# Side-chain swaps in a nanobody against Synechococcus 4a-hydroxytetrahydrobiopterin dehydratase

This site on Synechococcus 4a-hydroxytetrahydrobiopterin dehydratase mixes nonpolar helix surfaces with a strand, charged side chains and the end of the chain. A binder has to cover the greasy parts without stripping water from polar groups that it cannot pair with.

Target sequence: MALEEAAINTKLQELGTGWQRHGKRLVLCGTFRNFVDAMAFAQAITPLAESQGHHPDLEIGWGRCTVLLTTHDAGGLTEKDFNLAKAIDCIR

Starting nanobody (VHH): QWQLVESGGGLVQAGGSLRLSCTASGFTFSERSMGWYRQTAGNEREWVAAISTGGRTAYADSVKGRFTISRDNAKNTVYLQMNSLKPEDTAVYYCAAGFSRDRGGEYTPYYWGQGTPVTVSS

Predicted structure:
């Protein structure tokens, strides 16, 4: 279920700039002009997450939206995390 | 200032094809990812397809193999070729311009079109 280290490293190379691996999570930190634009980023992610049946954790503040991906049931990163990250790369 | 204008929707028989177009102005088209969404009455918008600035594509499972997204940066236009249409594809289709980083490294806002209706009859 959880991906092995070699597979994670390969899939990370396929992601757009800004994605970082923090332990068992993929993290993207978005910076925005204000709170409205940070919320708009979160809103744009919603239909992607719904389409894939896989959802991120989001940390939102004034001018900031941080996307955190992991697969809790697997205790780490799975293909679902990377598939959603790639979809997010297509709207950014 | 910015504008996204969808066209090409209409009524089509199941199994048929339609090509949607979305023409953009008021921003640098080549620097933005583009996407298509759709919405039926009483439901939330559903993501359909996206295309990055570099031409990478992604599709919802429900349309893979039937729909193709493409872009023509010279015409500031993104397309959605919809083949093998089914009644469940009936929706209002929306074009969207994705987030882009400005010179300060901040993301600029996501933009939406007004939509073009598509009806697929059986």
């Amino acid at each position: 279920m959880a991906l092995e280290e070699a597979a994670i490293n390969t899939k990370l190379q396929e992601l757009g700039t800004g994605w970082q691996r923090h332990g068992k999570r993929l993290v993207l930190c978005g910076t925005f002009r204000n709170f409205v634009d940070a919320m708009a980023f979160a809103q744009a992610i919603t239909p992607l997450a719904e389409s894939q049946g896989h959802h991120p954790d989001l940390e939102i503040g004034w001018g900031r939206c941080t996307v955190l991906l992991t697969t809790h049931d697997a205790g780490g990163l799975t293909e679902k995390d990377f598939n959603l990250a790639k979809a997010i790369d297509c709207i950014r | 200032q910015w504008q996204l204008v969808e066209s090409g929707g209409g009524l089509v028989q199941a199994g048929g094809s339609l090509r949607l177009s979305c023409t953009a102005s008021g921003f640098t088209f080549s620097e933005r990812s583009m996407g298509w969404y759709r919405q039926t009455a009483g439901n939330e918008r559903e993501w359909v397809a996206a295309i990055s600035t570099g031409g990478r594509t992604a599709y919802a499972d429900s349309v893979k193999g039937r729909f193709t997204i493409s872009r023509d940066n010279a015409k500031n236009t993104v397309y959605l070729q919809m083949n093998s249409l089914k009644p469940e594809d009936t929706a209002v289709y929306y074009c969207a311009a994705g987030f882009s980083r400005d010179r300060g490294g901040e993301y600029t806002p996501y933009y939406w079109g007004q939509g073009t209706p598509v009806t697929v009859s059986s």

All structures and binding effects here are computed, and none has been measured. At the start, the binder's CDR3 meets the target around F32 and A44, its framework covers target P47, and CDR1 and CDR2 reach target C90. Each design makes one swap in the baseline, meaning the best design so far, and is compared with it.

## G98D

G98D in CDR3 underperforms in silico. The glycine only grazes target I91, and the aspartate design cannot be placed reliably. A charge beside that nonpolar residue may be costly, but there are no new contacts to confirm it.

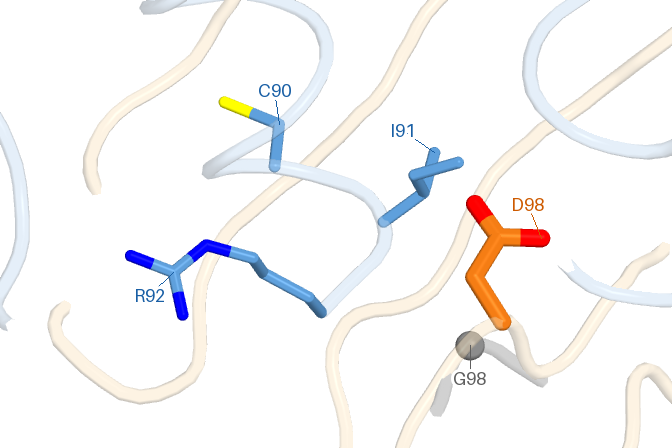
G98D laid onto the earlier pose near target C90, I91 and R92, with the old side chain gray, the new one orange and target residues blue. Throughout, dashed lines are the polar contacts of just the one model drawn; the description keeps to bonds found in a majority of the models.

## G98I

G98I is predicted to destabilize the complex severely. Again the model finds no dependable pose. Since a charged and a greasy replacement both lose, the likelier issue is limited room near target I91, or a backbone shape that favors glycine.

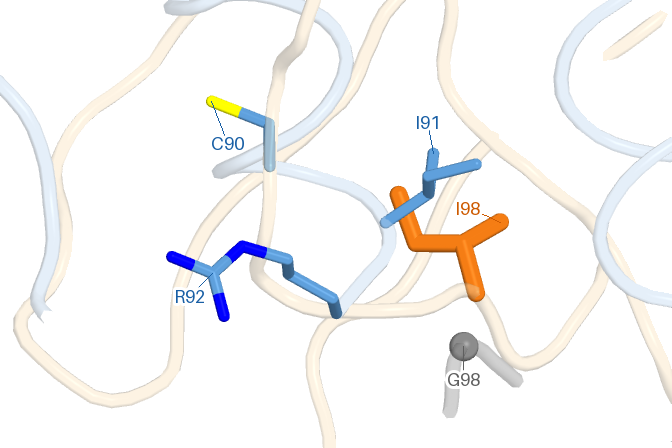
G98I laid onto the earlier pose, with target C90, I91 and R92.

## R56M

The predicted effect of R56M in CDR2 is neutral. Arginine hydrogen-bonds to the backbone of target E14, whereas methionine rests against target K86 and C90, and binder T57 gains a backbone hydrogen bond to K86. The exchange seems to balance out, and R56 stays.

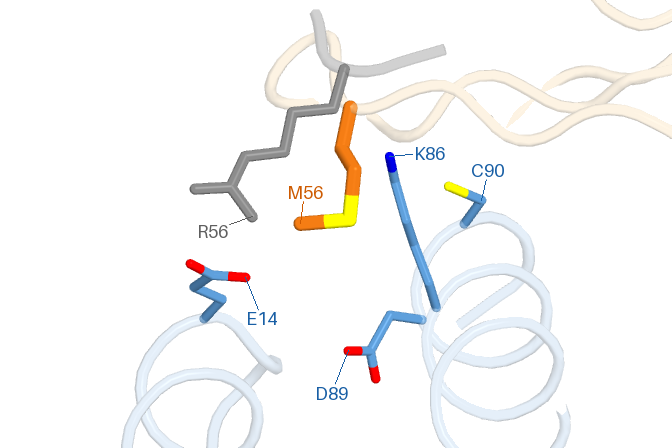
R56M with target E14, K86, D89 and C90.

## E106Y

E106Y in CDR3 outperforms the baseline in silico and is carried forward. Tyrosine keeps glutamate's contacts with target T31 and F32 and extends to R33, while binder D102 gains a salt bridge to that arginine. The broad ring probably covers this stretch better, and the new charge pair may contribute.

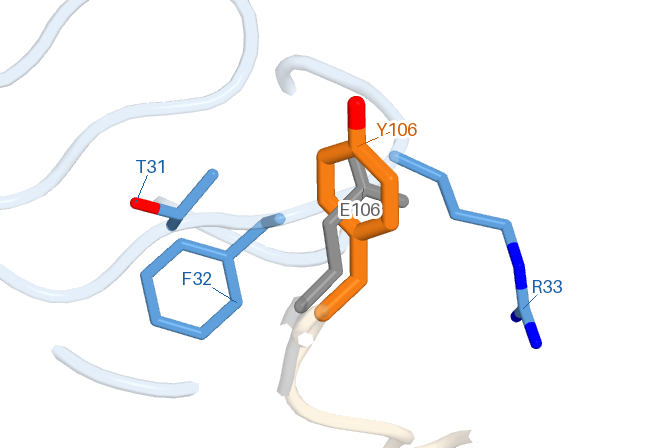
E106Y with target T31, F32 and R33.

## S33G

S33G in CDR1 is predicted to stabilize the complex, so it joins E106Y in the baseline. Serine hydrogen-bonds to the backbone of target C90 and R92 and lies against C90 and I91, while glycine merely brushes C90. Lost contacts don't explain a gain, though relief of crowding or backbone strain might.

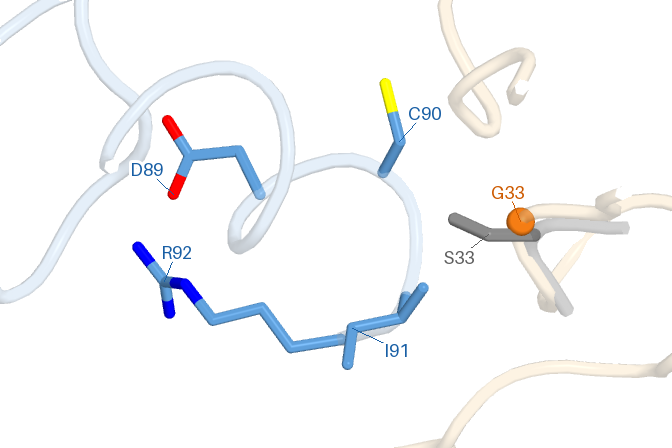
S33G with target D89, C90, I91 and R92.

## F99N

For F99N in CDR3, the predicted effect is strongly negative. Phenylalanine nestles among target F32, A40, F41 and A44, and its backbone hydrogen-bonds to that of target I91. Asparagine yields no trustworthy pose, presumably because a short polar amide is a poor filler for this nonpolar pocket.

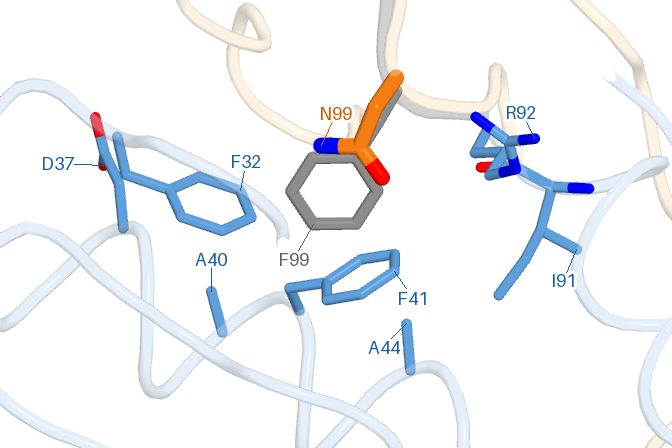
F99N with target residues including F32, A40, F41 and A44.

## S52L

S52L in CDR2 underperforms by a wide margin in silico. Serine sits against target C90, and with leucine the binder's placement becomes uncertain. The bulkier side chain may simply not fit where the proteins approach so closely.

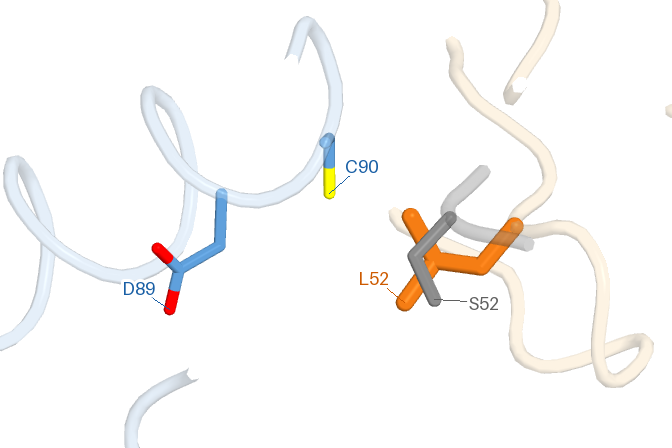
S52L with target D89 and C90.

## F99Y

F99Y is predicted to destabilize the complex greatly. Tyrosine adds only a hydroxyl to the ring that meets target F32 and F41, yet no convincing pose emerges. Aromatic character appears insufficient here, perhaps because the pocket offers that hydroxyl neither space nor a partner.

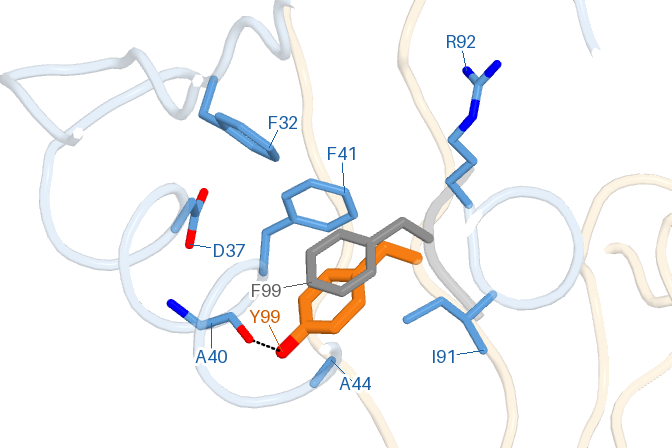
F99Y with target residues including F32, A40, F41 and A44.

## A58F

A58F in CDR2 has a negative predicted effect. Alanine touches target A87, whereas phenylalanine lies on target K86 and C90 instead. A snug methyl group may suit this helix face better than a ring that has to settle elsewhere.

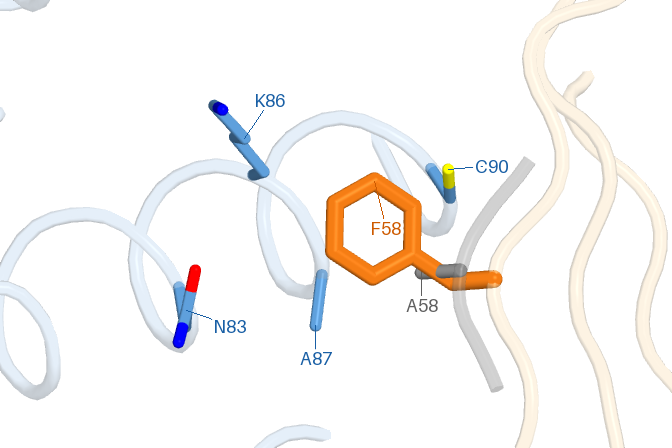
A58F with target N83, K86, A87 and C90.

## Y106F

Y106F performs on a par with the baseline in silico, so tyrosine stays. Both rings contact target T31, F32 and R33. This suggests that the advantage over glutamate comes from the ring, or from removing the charge, with little help from the hydroxyl.

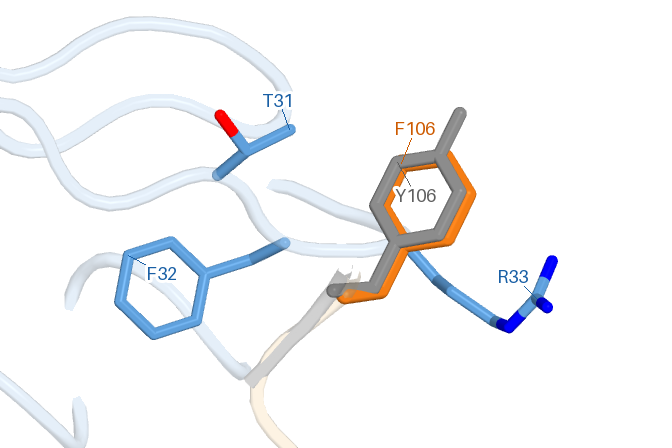
Y106F with target T31, F32 and R33.

## M34N

The predicted effect of M34N in CDR1 is sharply negative. Methionine hardly reaches target C90, while asparagine gains a backbone-to-backbone hydrogen bond with it, so the contacts don't account for the loss. This position usually points into a nanobody's core, where a polar residue could undermine support for the loop.

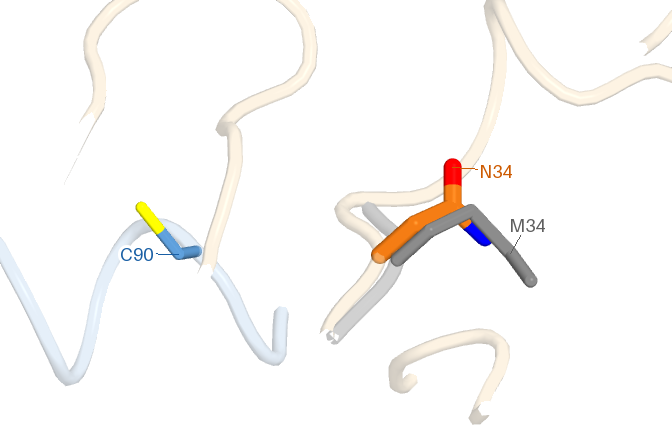
M34N with target C90.

## F99L

F99L underperforms heavily in silico. Leucine keeps the backbone bond to target I91, still meets F32 and F41, and adds R92, but it loses target A40 and A44. Binder P109 also leaves target D37. Hydrophobicity alone apparently cannot replace the reach and flat shape of the ring.

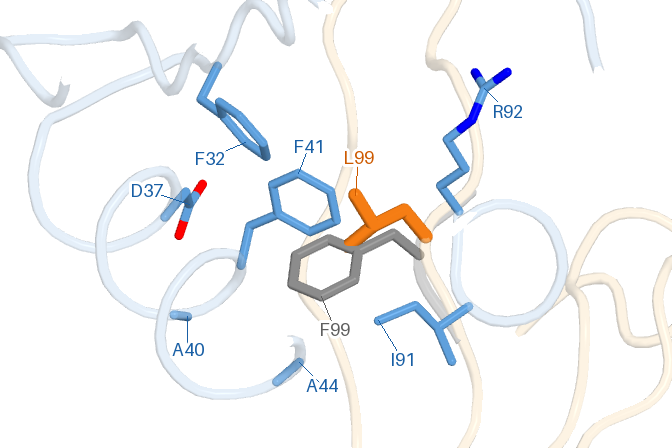
F99L with target residues including F32, D37, F41 and R92.

## F99K

F99K is predicted to destabilize the complex drastically. Lysine makes no lasting target contact, probably because its charge is unwelcome in the pocket, and the pose shifts. Binder W47 and Y59 gain backbone hydrogen bonds to target S51 and Q52, respectively, and binder D61 meets Q52. In return, binder Y37 loses target P47, binder Y106 loses target T31, and the D102 salt bridge to target R33 breaks.

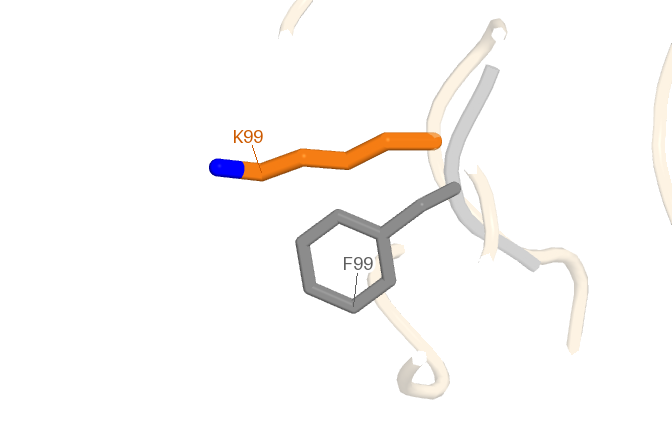
F99K, with the old binder laid onto the new pose and no target residue close enough to draw.

## D102W

With D102W in CDR3, the predicted effect is large and negative. Aspartate pairs with target R33, whereas tryptophan finds no stable partner, and binder P109 loses target D37. Charge complementarity seems to matter more here than added surface.

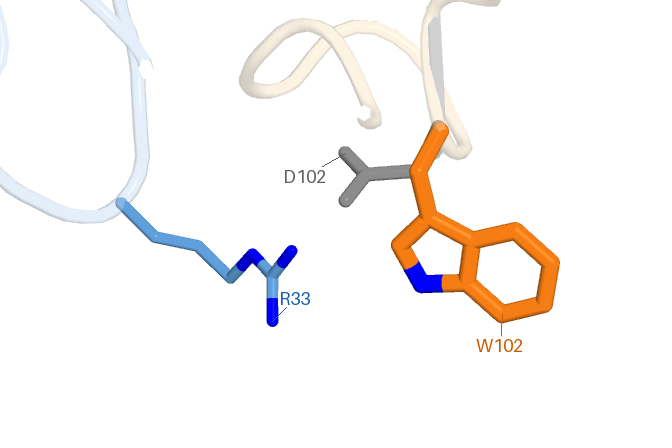
D102W with target R33.

## F99V

In silico, F99V underperforms the baseline by far. Valine keeps the backbone bond to target I91 and touches F41 and R92, but misses F32, A40 and A44. Binder A58 and Y107 also lose their packing against target A87 and R92, respectively. Like leucine, valine probably leaves the pocket underfilled.

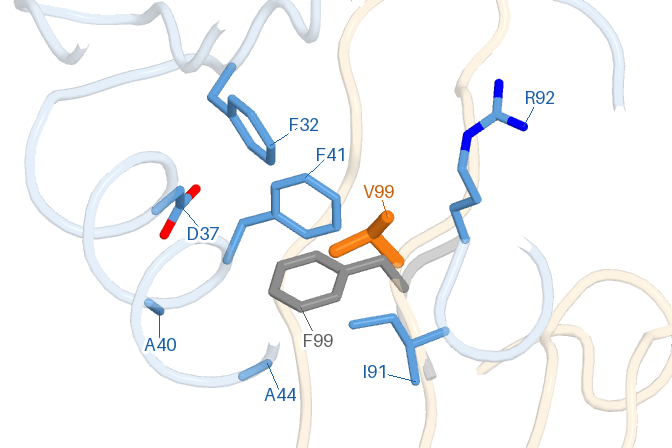
F99V with target residues including F32, F41, I91 and R92.

## G33E

G33E is predicted to destabilize the complex severely. Glycine only skims target C90, and the glutamate design has no reliable placement. A long, charged side chain would plausibly be crowded against the target's backbone carbonyls here.

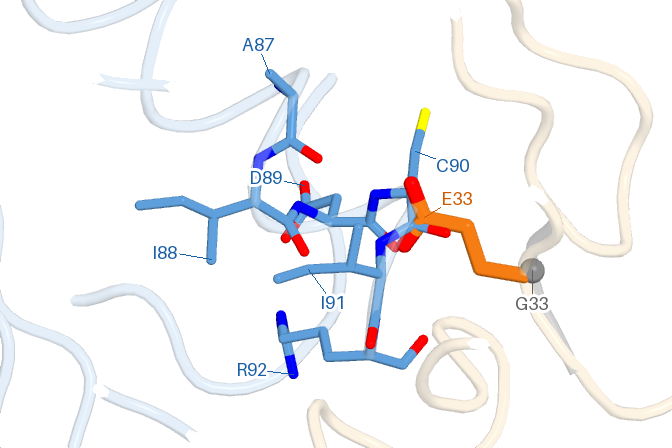
G33E laid onto the earlier pose, with target A87 through R92.

## Y110G

Y110G in CDR3 outperforms the baseline by a wide margin in silico and is carried forward. Tyrosine leans on target A44, while glycine has no persistent contact, and binder R56 loses its hydrogen bond to target E14. These losses leave the gain unexplained. Removing the ring or freeing the backbone may let CDR3 seat more comfortably.

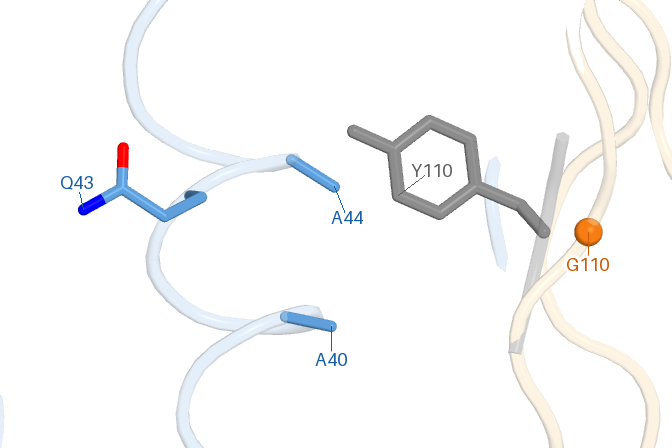
Y110G with target A40, Q43 and A44.

## G33S

G33S, which restores the starting residue, has a negative predicted effect, so glycine stays. Where glycine scarcely meets target C90, serine hydrogen-bonds to its backbone and contacts C90 and I91. Binder R56 regains its bond to target E14, but binder W47 loses target S51. As with glutamate, a side chain here seems to hinder the overall fit.

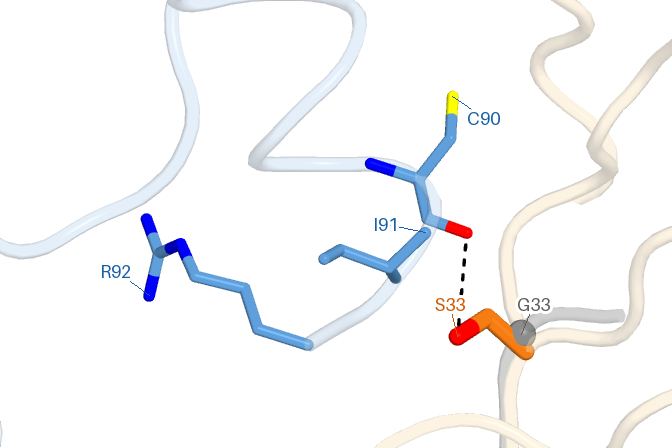
G33S with target C90, I91 and R92.

## The final design: S33G+E106Y+Y110G

The best design overall is S33G+E106Y+Y110G. It far outperforms the starting nanobody in silico, and its interface is modelled with confidence.

Final sequence: QWQLVESGGGLVQAGGSLRLSCTASGFTFSERGMGWYRQTAGNEREWVAAISTGGRTAYADSVKGRFTISRDNAKNTVYLQMNSLKPEDTAVYYCAAGFSRDRGGYYTPGYWGQGTPVTVSS

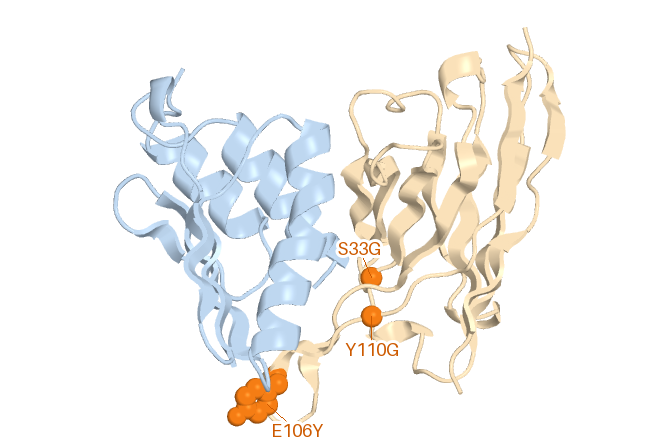
The whole final complex, with the target pale blue, the binder pale orange and the side chains that differ from the start as orange spheres.

## What this target wants from a binder

The predictions favor phenylalanine at binder position 99, set against target F32, A40 and F41 with a backbone bond to I91. Smaller hydrophobes, asparagine, lysine and even tyrosine all fare far worse. They also favor tyrosine or phenylalanine at binder 106, over target T31 to R33, and aspartate at binder 102 to pair with R33.

Other contacts support the modelled interface but go untested. Binder Y107 pairs with the backbone of target T31 and hydrogen-bonds to R92, binder P109 rests on target D37, and framework Y37 and W47 cover the helix around target P47.

Elsewhere, the predictions favor small residues: glycine at binder 33, 98 and 110, serine at 52 and alanine at 58. Binder M34 is best left alone, while position 56 accepts arginine or methionine. The swaps to avoid are those that add bulk or charge at the small positions facing target A87 to I91. An extra hydrogen bond is also no guarantee of better predicted binding, since serine at binder 33 bonds to the target and still loses to glycine.